# Design review: a minibinder for 8-oxo-dGTP diphosphatase

The target is an 8-oxo-dGTP diphosphatase from Actinomycetes, a type of enzyme that hydrolyzes an oxidized nucleotide.

Target sequence, possibly a single domain of the protein: MTISADDSGPVRIVPAVLRDGDRVLLCHRSAGRRWYPDVWDLPGGHVEEGEDPKESLVRELREELGITASEPSSPPMHEIRTATFDMQIWLVDRWTGTPVNAAPDEHDAVAWFETSDLDSLRLAHESYLSMLTAVLVT

Starting binder, a helical minibinder of 82 residues: SSELSEMDEEERFRLFLEMAKEYFREEGAPPEIEEVLEEGENAAAVANKIKRLLKAEGISGDEIADIIRDIELKAEEELAAR

A model of the two together, with the target as the first chain:
């Protein structure tokens, strides 16, 4: 078992776009959060050491939303890469259960949004508006 | 141009390192932490040192990711202001 391979690259994040028809699910980060408070974000989180990104995705969605998502069979729909981060954003069209706020320490709301709603939101990343708009108009 | 892009990357790295040092200073970390960060040869190396340091303090992976993202955002804001 080697530890160094997972610790030597950029920090890996796996956000998920849950899409139901013409809507996407977002989670509102509480105003009291120390980091990135009071913004709408995608569910998901960090990839743990030794964890495959799809395993991280399924685990995070269970922890945050209480759902069991199918592992995506397609490549990530979008990637945001910086010198320190690799954010692979996955489209999730299939799950069992009803999304609820299962992580009230992290989020104070979970809600569905259509394209027309997105422009009025404070979003956690500047590229989310264009990316989410594109996924909903196809 | 690629020459301007390389200069921006060097300045991004320096600003990222500067903001990382400021983060630990504000958190009351020993000044020796800044020397550890300075050993990083690029932004990714510094980010990994931050990750290891914060993991050792018991900070969760999700919070570590938030912290590193915030440091990078501050560095980008500083770069844009110049």
């Amino acid at each position: 078992m080697t530890i160094s391979a997972d610790d030597s690259g950029p920090v890996r994040i796996v956000p998920a776009v849950l899409r139901d028809g013409d809507r996407v699910l977002l989670c509102h980060r509480s105003a009291g959060r120390r980091w990135y408070p009071d913004v709408w974000d995608l569910p998901g989180g960090h990839v743990e050491e030794g964890e495959d990104p799809k395993e991280s995705l399924v685990r995070e969605l269970r922890e945050e939303l209480g759902i069991t998502a199918s592992e995506p069979s397609s490549p990530p729909m979008h990637e945001i890469r910086t010198a320190t981060f690799d954010m692979q954003i996955w489209l999730v069209d299939r799950w069992t259960g009803t999304p609820v706020n299962a992580a009230p320490d992290e989020h104070d709301a979970v809600a569905w949004f259509e394209t027309s709603d997105l422009d009025s939101l404070r979003l956690a990343h500047e590229s989310y508006l264009s990316m989410l708009t594109a996924v909903l108009v196809t | 141009s690629s020459e301007l892009s390389e200069m921006d990357e060097e300045e991004r790295f320096r600003l990222f390192l500067e903001m990382a040092k400021e983060y630990f200073r504000e958190e009351g970390a020993p000044p020796e932490i800044e020397e550890v960060l300075e050993e990083g040869e690029n932004a990714a190396a510094v980010a990994n040192k931050i990750k290891r340091l914060l993991k050792a303090e018991g900070i969760s992976g999700d919070e570590i990711a938030d912290i590193i993202r915030d440091i990078e955002l501050k560095a980008e804001e500083e770069l844009a202001a110049r």

The site on the target includes a loop carrying R33, R34, W35 and Y36, and other loops around S8, H46 and T84. Strands contribute the nonpolar V11, I13 and F85 and the charged R29 and D41. The binder meets this surface mainly with helix 4, supported by helices 1 and 3.

All structures and outcomes here are unverified predictions, computed rather than measured. Each trial makes one replacement in the reference, meaning the best binder so far.

## Trial 1: L to M at position 73

Binder L73, in helix 4, rests against target Y36. Consider methionine here, which is predicted to leave binding about the same. M73 only grazes Y36, suggesting that close packing here is not essential in this pose. The starting design remains the reference.

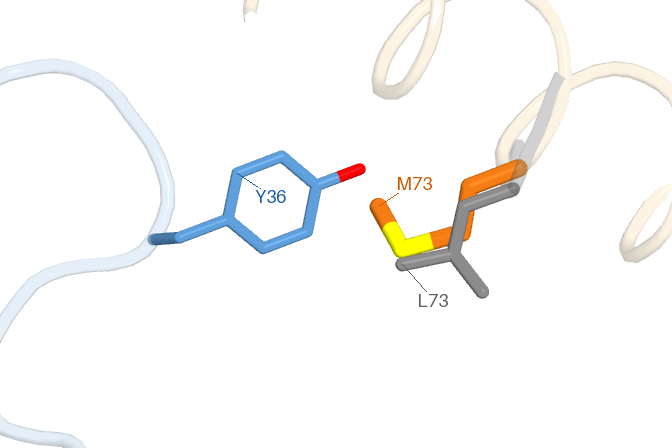
L to M at position 73 beside target Y36, with the old side chain gray, the new one orange and target residues blue. In every panel, a dashed line is a polar contact in that particular model; some don't hold up in repeat predictions, and the text doesn't count them.

## Trial 2: E to N at position 27

Binder E27, in helix 1, forms a salt bridge with target R34. According to the prediction, asparagine makes the binder better at holding the target.

N27 lies against R34 without the charge pairing, and the pose shifts. Binder I68 gains contact with target V11 and T84, while binder D66 loses its salt bridge to target R29. The benefit may come from this new seating more than from asparagine's own contact. This design becomes the reference.

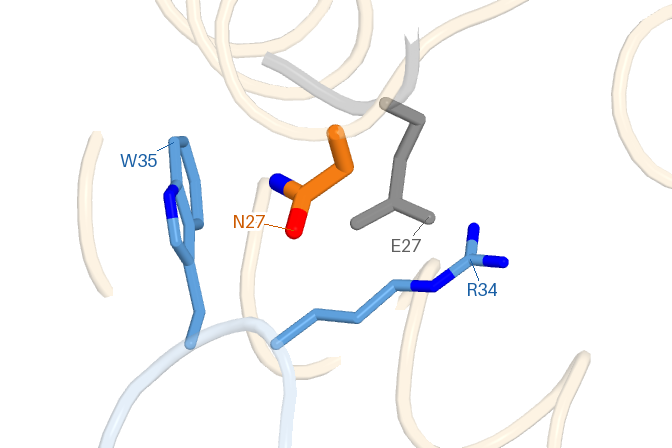
E to N at position 27 near target R34 and W35, with the old binder laid onto the new pose.

## Trial 3: N to R at position 48

Binder N48, in helix 3, sits against target S8. The predicted binding outcome for arginine, compared with the reference, is a large loss. R48 keeps that contact and adds a hydrogen bond to the S8 backbone, but binder L73 parts from target F85. The longer side chain may disturb how helix 4 sits. N48 stays.

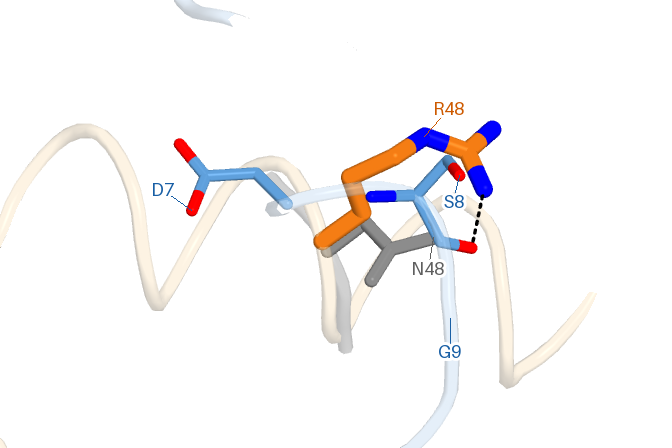
N to R at position 48, with target D7, S8 and G9.

## Trial 4: I to W at position 71

Binder I71, in helix 4, just brushes target W35. It seems that tryptophan, placed in the reference, is inconsequential for predicted binding. W71 finds no lasting partner, so its bulk probably lies outside the interface. Binder D62 loses its hydrogen bond to the backbone of target H46, showing that this loss need not come with a worse result. The reference is unchanged.

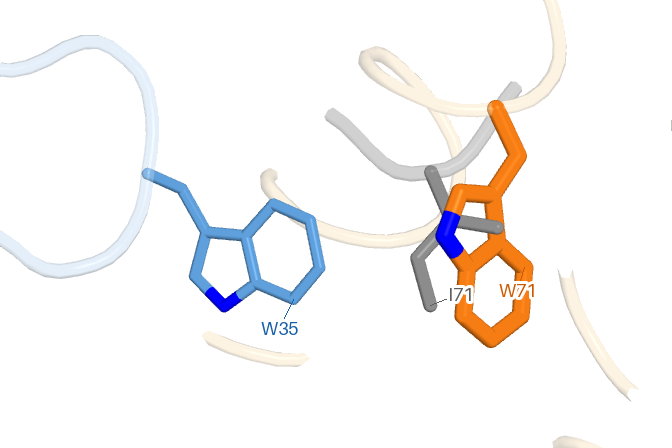
I to W at position 71, with target W35.

## Trial 5: Y to F at position 23

Binder Y23, in helix 1, leans on target W35. What phenylalanine produces in the model is weaker binding. F23 still meets W35, but binder R69 loses contact with target F85. Only a hydroxyl has been removed, so that group appears useful, although the contacts do not show how. Y23 is retained.

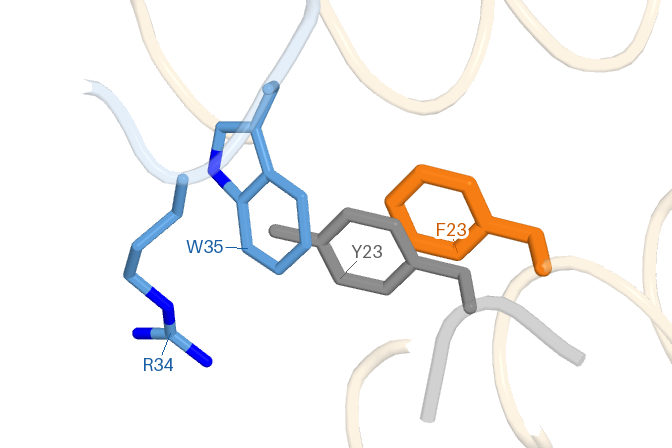
Y to F at position 23, with target R34 and W35.

## Trial 6: G to T at position 61

Binder G61, in helix 4, makes glancing contact with target H46. Threonine may render the binder far less potent at binding than the reference, by the model's estimate. T61 has no stable target contact, and neighboring binder D62 loses its bond to the H46 backbone. A branched side chain may fit poorly where glycine allows a close approach. G61 stays.

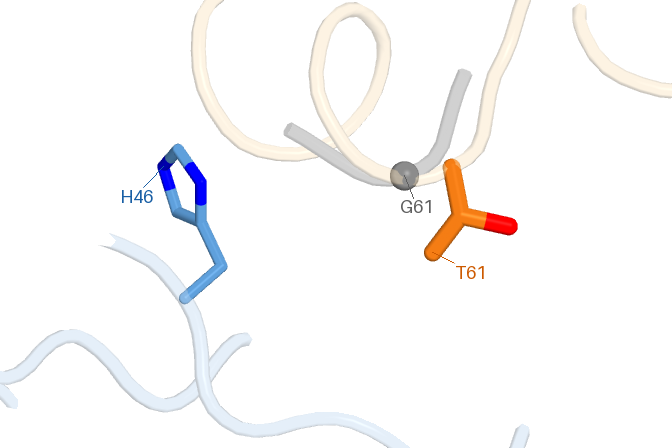
G to T at position 61, with target H46.

## Trial 7: E to Y at position 76

Binder E76, in helix 4, lightly touches target T82 and H125. Consider tyrosine, which is expected to worsen binding. Y76 reaches target I80, while binder F16 comes away from target T84. The new contact may be made at the expense of more useful packing. The replacement is dropped.

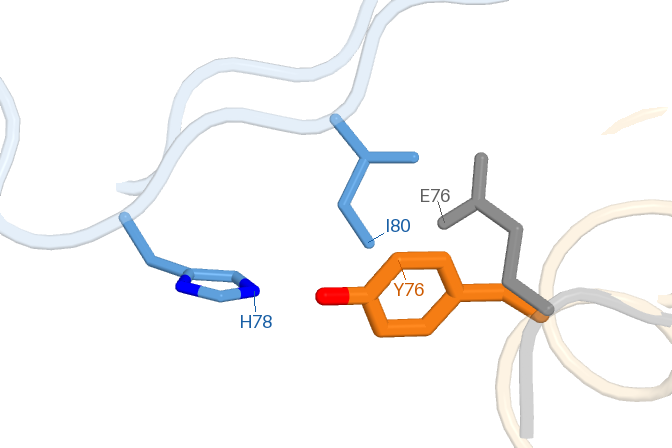
E to Y at position 76 near target H78 and I80, with the old binder laid onto the new pose.

## Trial 8: D to I at position 70

Binder D70, in helix 4, forms a salt bridge with target R29 and lies against target Y36. According to the prediction, isoleucine makes the binder much worse at holding the target. I70 touches both W35 and Y36 on the target but cannot pair with arginine. Binder D66 picks up R29 instead, apparently without making up the loss. D70 stays.

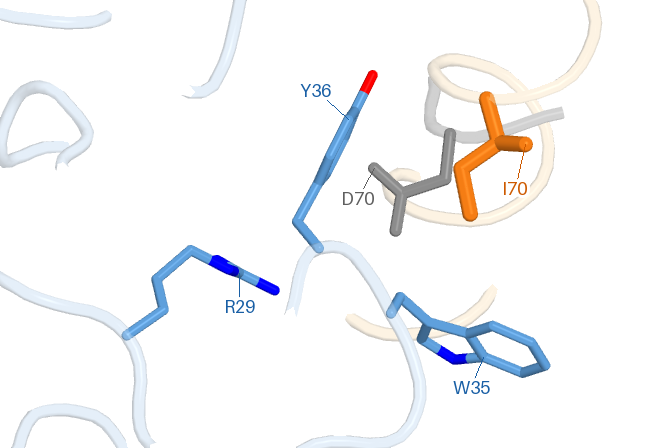
D to I at position 70, with target R29, W35 and Y36.

## Trial 9: D to L at position 62

Binder D62, in helix 4, hydrogen-bonds with target H46 through both side chain and backbone, while sitting near the like charges of target E60, E63 and E106. The computed binding outcome for leucine is a large loss against the reference.

The pose shifts, and L62 settles against target P15, D41 and L42, leaving H46. The polar attachment to histidine probably positions the binder, and seems worth more than relief from charge repulsion. D62 is retained.

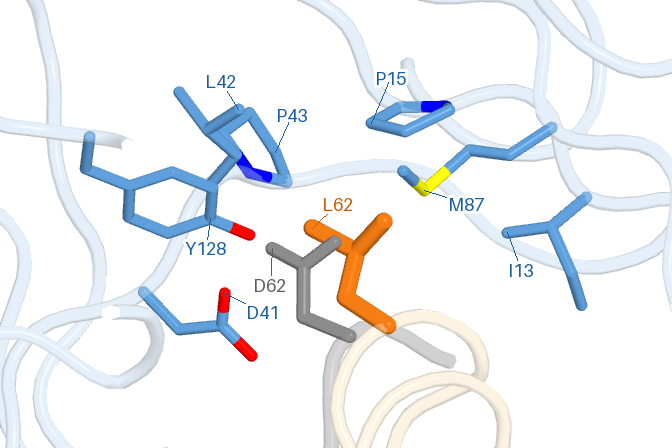
D to L at position 62 near target residues including P15, D41 and L42, with the old binder laid onto the new pose.

## Trial 10: I to V at position 59

Binder I59 lies in the loop before helix 4 and has no persistent contact with the target. It seems that valine, placed in the reference, is strongly favorable to predicted binding.

V59 has no such contact either. Elsewhere, binder K51 gains a salt bridge with target D7, and the backbone of binder L73 gains a hydrogen bond to target Y36. The effect is presumably indirect: a side chain one carbon smaller may let the flanking helices settle differently. This design becomes the reference, carrying N27 and V59.

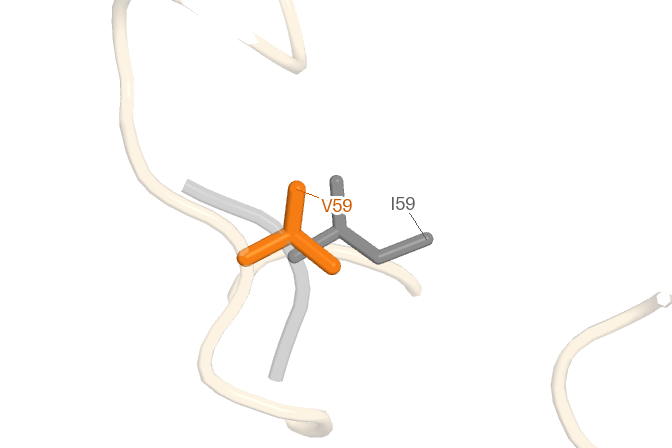
I to V at position 59, with no target residue close enough to be drawn.

## Trial 11: R to V at position 69

Binder R69, in helix 4, forms a salt bridge with target D41 and rests on target F85, near the like charge of target R29. What valine produces is weaker predicted binding. V69 contacts target I13 and F85, but the D41 pairing is gone, as is the bridge from binder K51 to target D7. Nonpolar contact alone appears insufficient here. R69 stays.

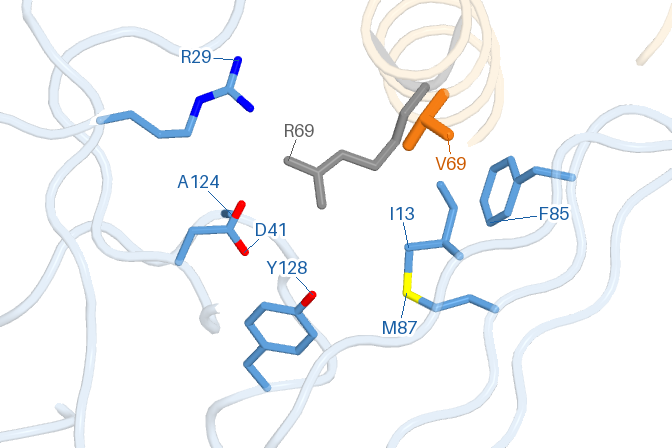
R to V at position 69, with target residues including I13, R29, D41 and F85.

## Trial 12: L to M at position 73

In the present reference, binder L73 touches target Y36 and F85, and its backbone hydrogen-bonds to Y36. Methionine may leave the binder about equally potent at binding, as modelled. M73 preserves these contacts and also reaches target H125. A flexible nonpolar side chain of similar size seems to do the same job. The reference keeps L73.

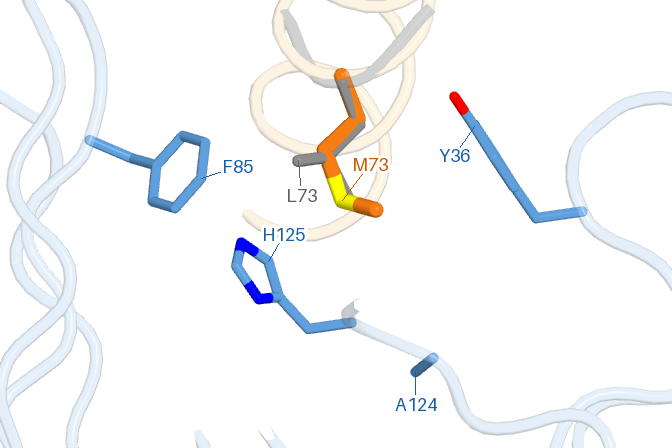
L to M at position 73, with target Y36, F85, A124 and H125.

## Trial 13: E to D at position 63

Binder E63, in helix 4, only skims target R33. Consider aspartate, which is predicted to worsen binding greatly. D63 holds no regular target contact, and hydrogen bonds from binder E26 to target W35 and binder E77 to target Y36 disappear. The local contacts do not explain so large an effect, though aspartate's lower helix propensity may contribute. The replacement is dropped.

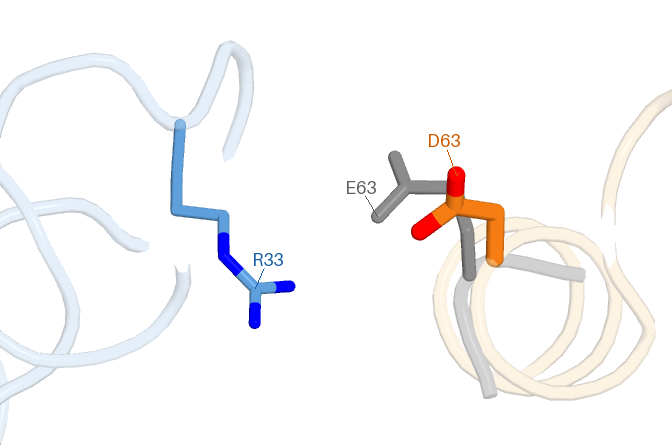
E to D at position 63, with target R33.

## Trial 14: D to Y at position 70

Binder D70 now lies against target W35 and Y36 while still pairing with target R29. According to the prediction, tyrosine makes the binder far worse at holding the target. Y70 retains only Y36, and binder M19, E22 and E26 lose their contacts with W35. As with isoleucine, removing the charge that pairs with R29 is a likely cause. D70 stays.

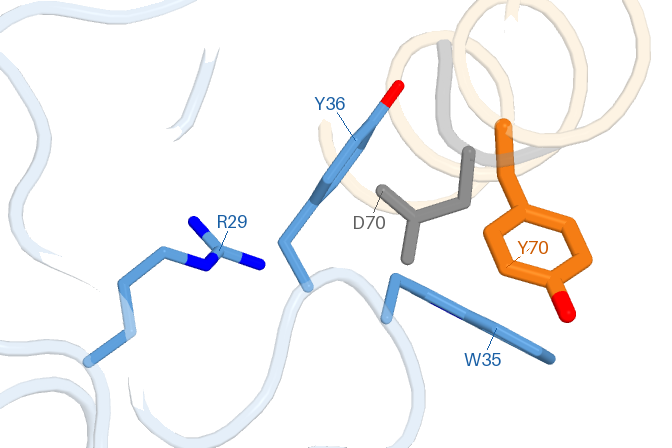
D to Y at position 70, with target R29, W35 and Y36.

## Trial 15: F to I at position 16

Binder F16, in helix 1, presses against target T84. The modelled binding outcome for isoleucine, relative to the reference, is a large loss. I16 no longer reliably reaches the target, and binder E22 and E26 release target W35. The aromatic ring probably supplies both reach and support for the placement of helix 1. F16 is retained.

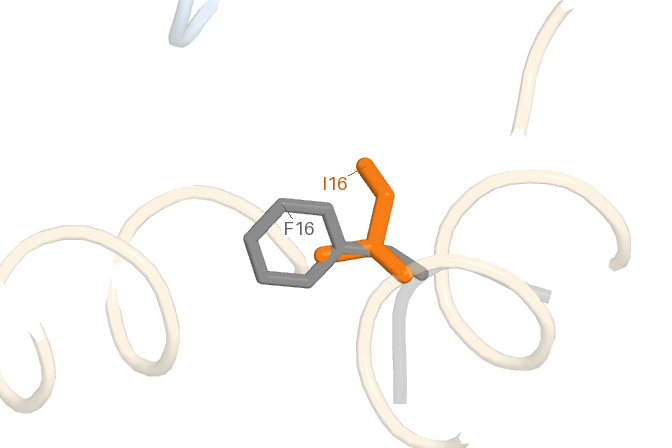
F to I at position 16, with the old binder laid onto the new pose and no target residue close enough to be drawn.

## Trial 16: L to D at position 73

Binder L73 contacts the rings of target Y36 and F85. It seems that aspartate here is highly unfavorable to predicted binding. D73 hydrogen-bonds to Y36 but gives up the packing on both rings, the pose shifts, and binder M19, E22 and E26 leave target W35. Since methionine is tolerated, this aromatic patch appears to prefer a nonpolar partner. L73 stays.

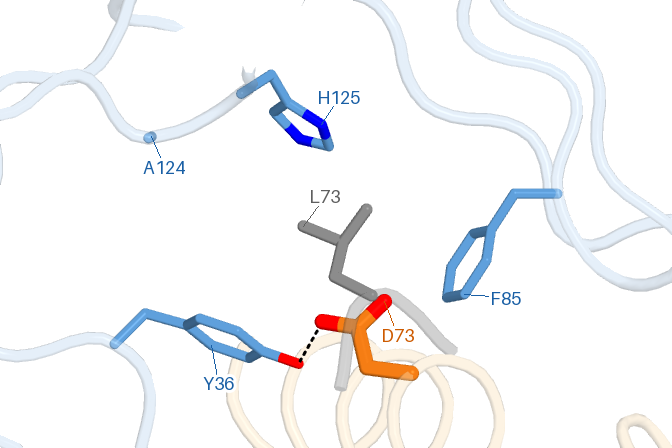
L to D at position 73, with target Y36, F85, A124 and H125.

## Trial 17: K to E at position 74

Binder K74, in helix 4, lies along target W35 and Y36, with a hydrogen bond from its backbone to Y36. What glutamate produces is much weaker computed binding. E74 hydrogen-bonds to Y36 but loses the packing, and binder E77 loses its own bond to Y36. Lysine's long chain and positive charge probably suit these rings better. The replacement is dropped.

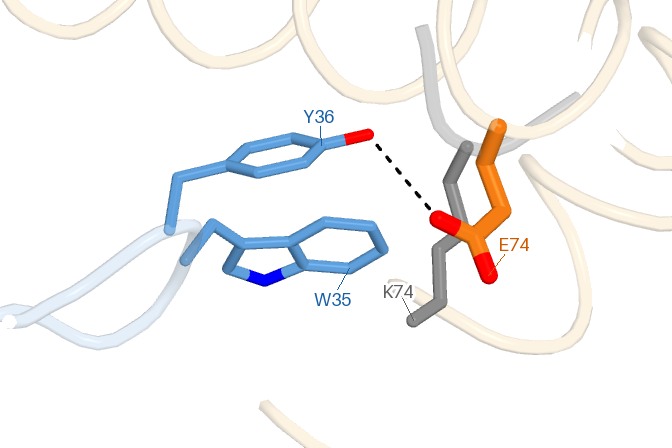
K to E at position 74, with target W35 and Y36.

## Trial 18: E to F at position 76

Binder E76 now makes only marginal contact with target T82. Phenylalanine may render the binder far less potent at binding than the reference, the model predicts. F76 finds no consistent partner, binder E22 and E26 lose target W35, and binder N48 loses its bond to the backbone of target G9. Both aromatic replacements here disturb distant contacts, perhaps by changing how the helices sit. E76 stays.

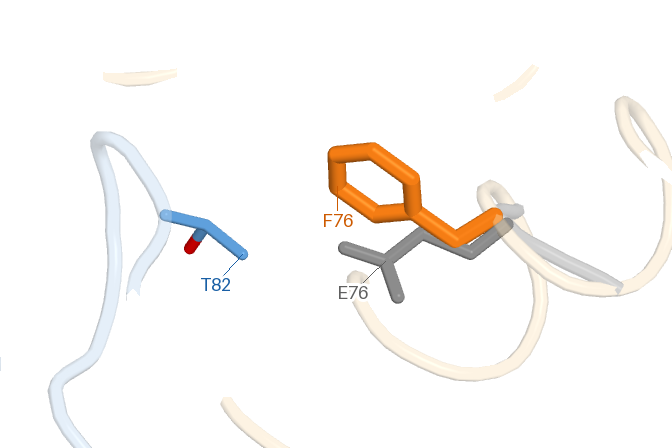
E to F at position 76 near target T82, with the old binder laid onto the new pose.

## The resulting design: E to N at position 27 and I to V at position 59

The best design overall comes from trial 10, and is predicted to bind far better than the start.

Final sequence: SSELSEMDEEERFRLFLEMAKEYFRENGAPPEIEEVLEEGENAAAVANKIKRLLKAEGVSGDEIADIIRDIELKAEEELAAR

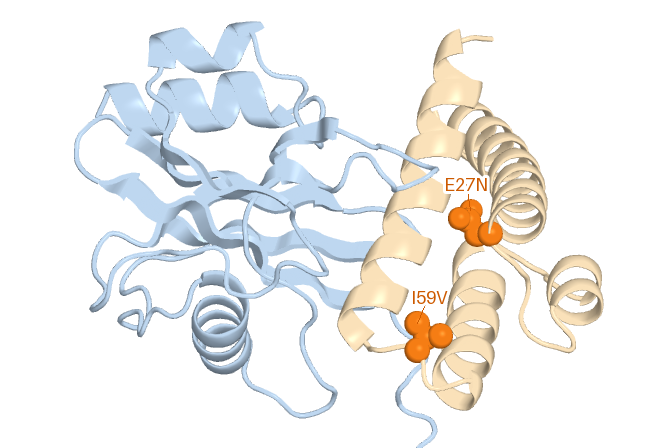
The whole final complex, with the target pale blue, the binder pale orange and the changed side chains, N27 and V59, as orange spheres.

## What this target wants from a binder

The predictions favor an interface carried by helix 4, with specific polar partners: aspartate at binder position 62 for target H46, arginine at 69 for target D41, and aspartate at 70 for target R29. Against the target's aromatic W35, Y36 and F85, they favor leucine or methionine at binder position 73 and lysine at 74. Helix 1 does best with phenylalanine at 16 against target T84 and tyrosine at 23 against target W35.

At the binder's margins, the predictions favor asparagine at 27 and 48, valine at 59, glycine at 61 and glutamate at 63 and 76, while 71 tolerates tryptophan. Scant target contact is therefore no assurance that a position can be changed freely. They argue against trading the charged anchors for hydrophobic side chains, placing acids at 73 or 74, and adding bulk at 48, 61 or 76.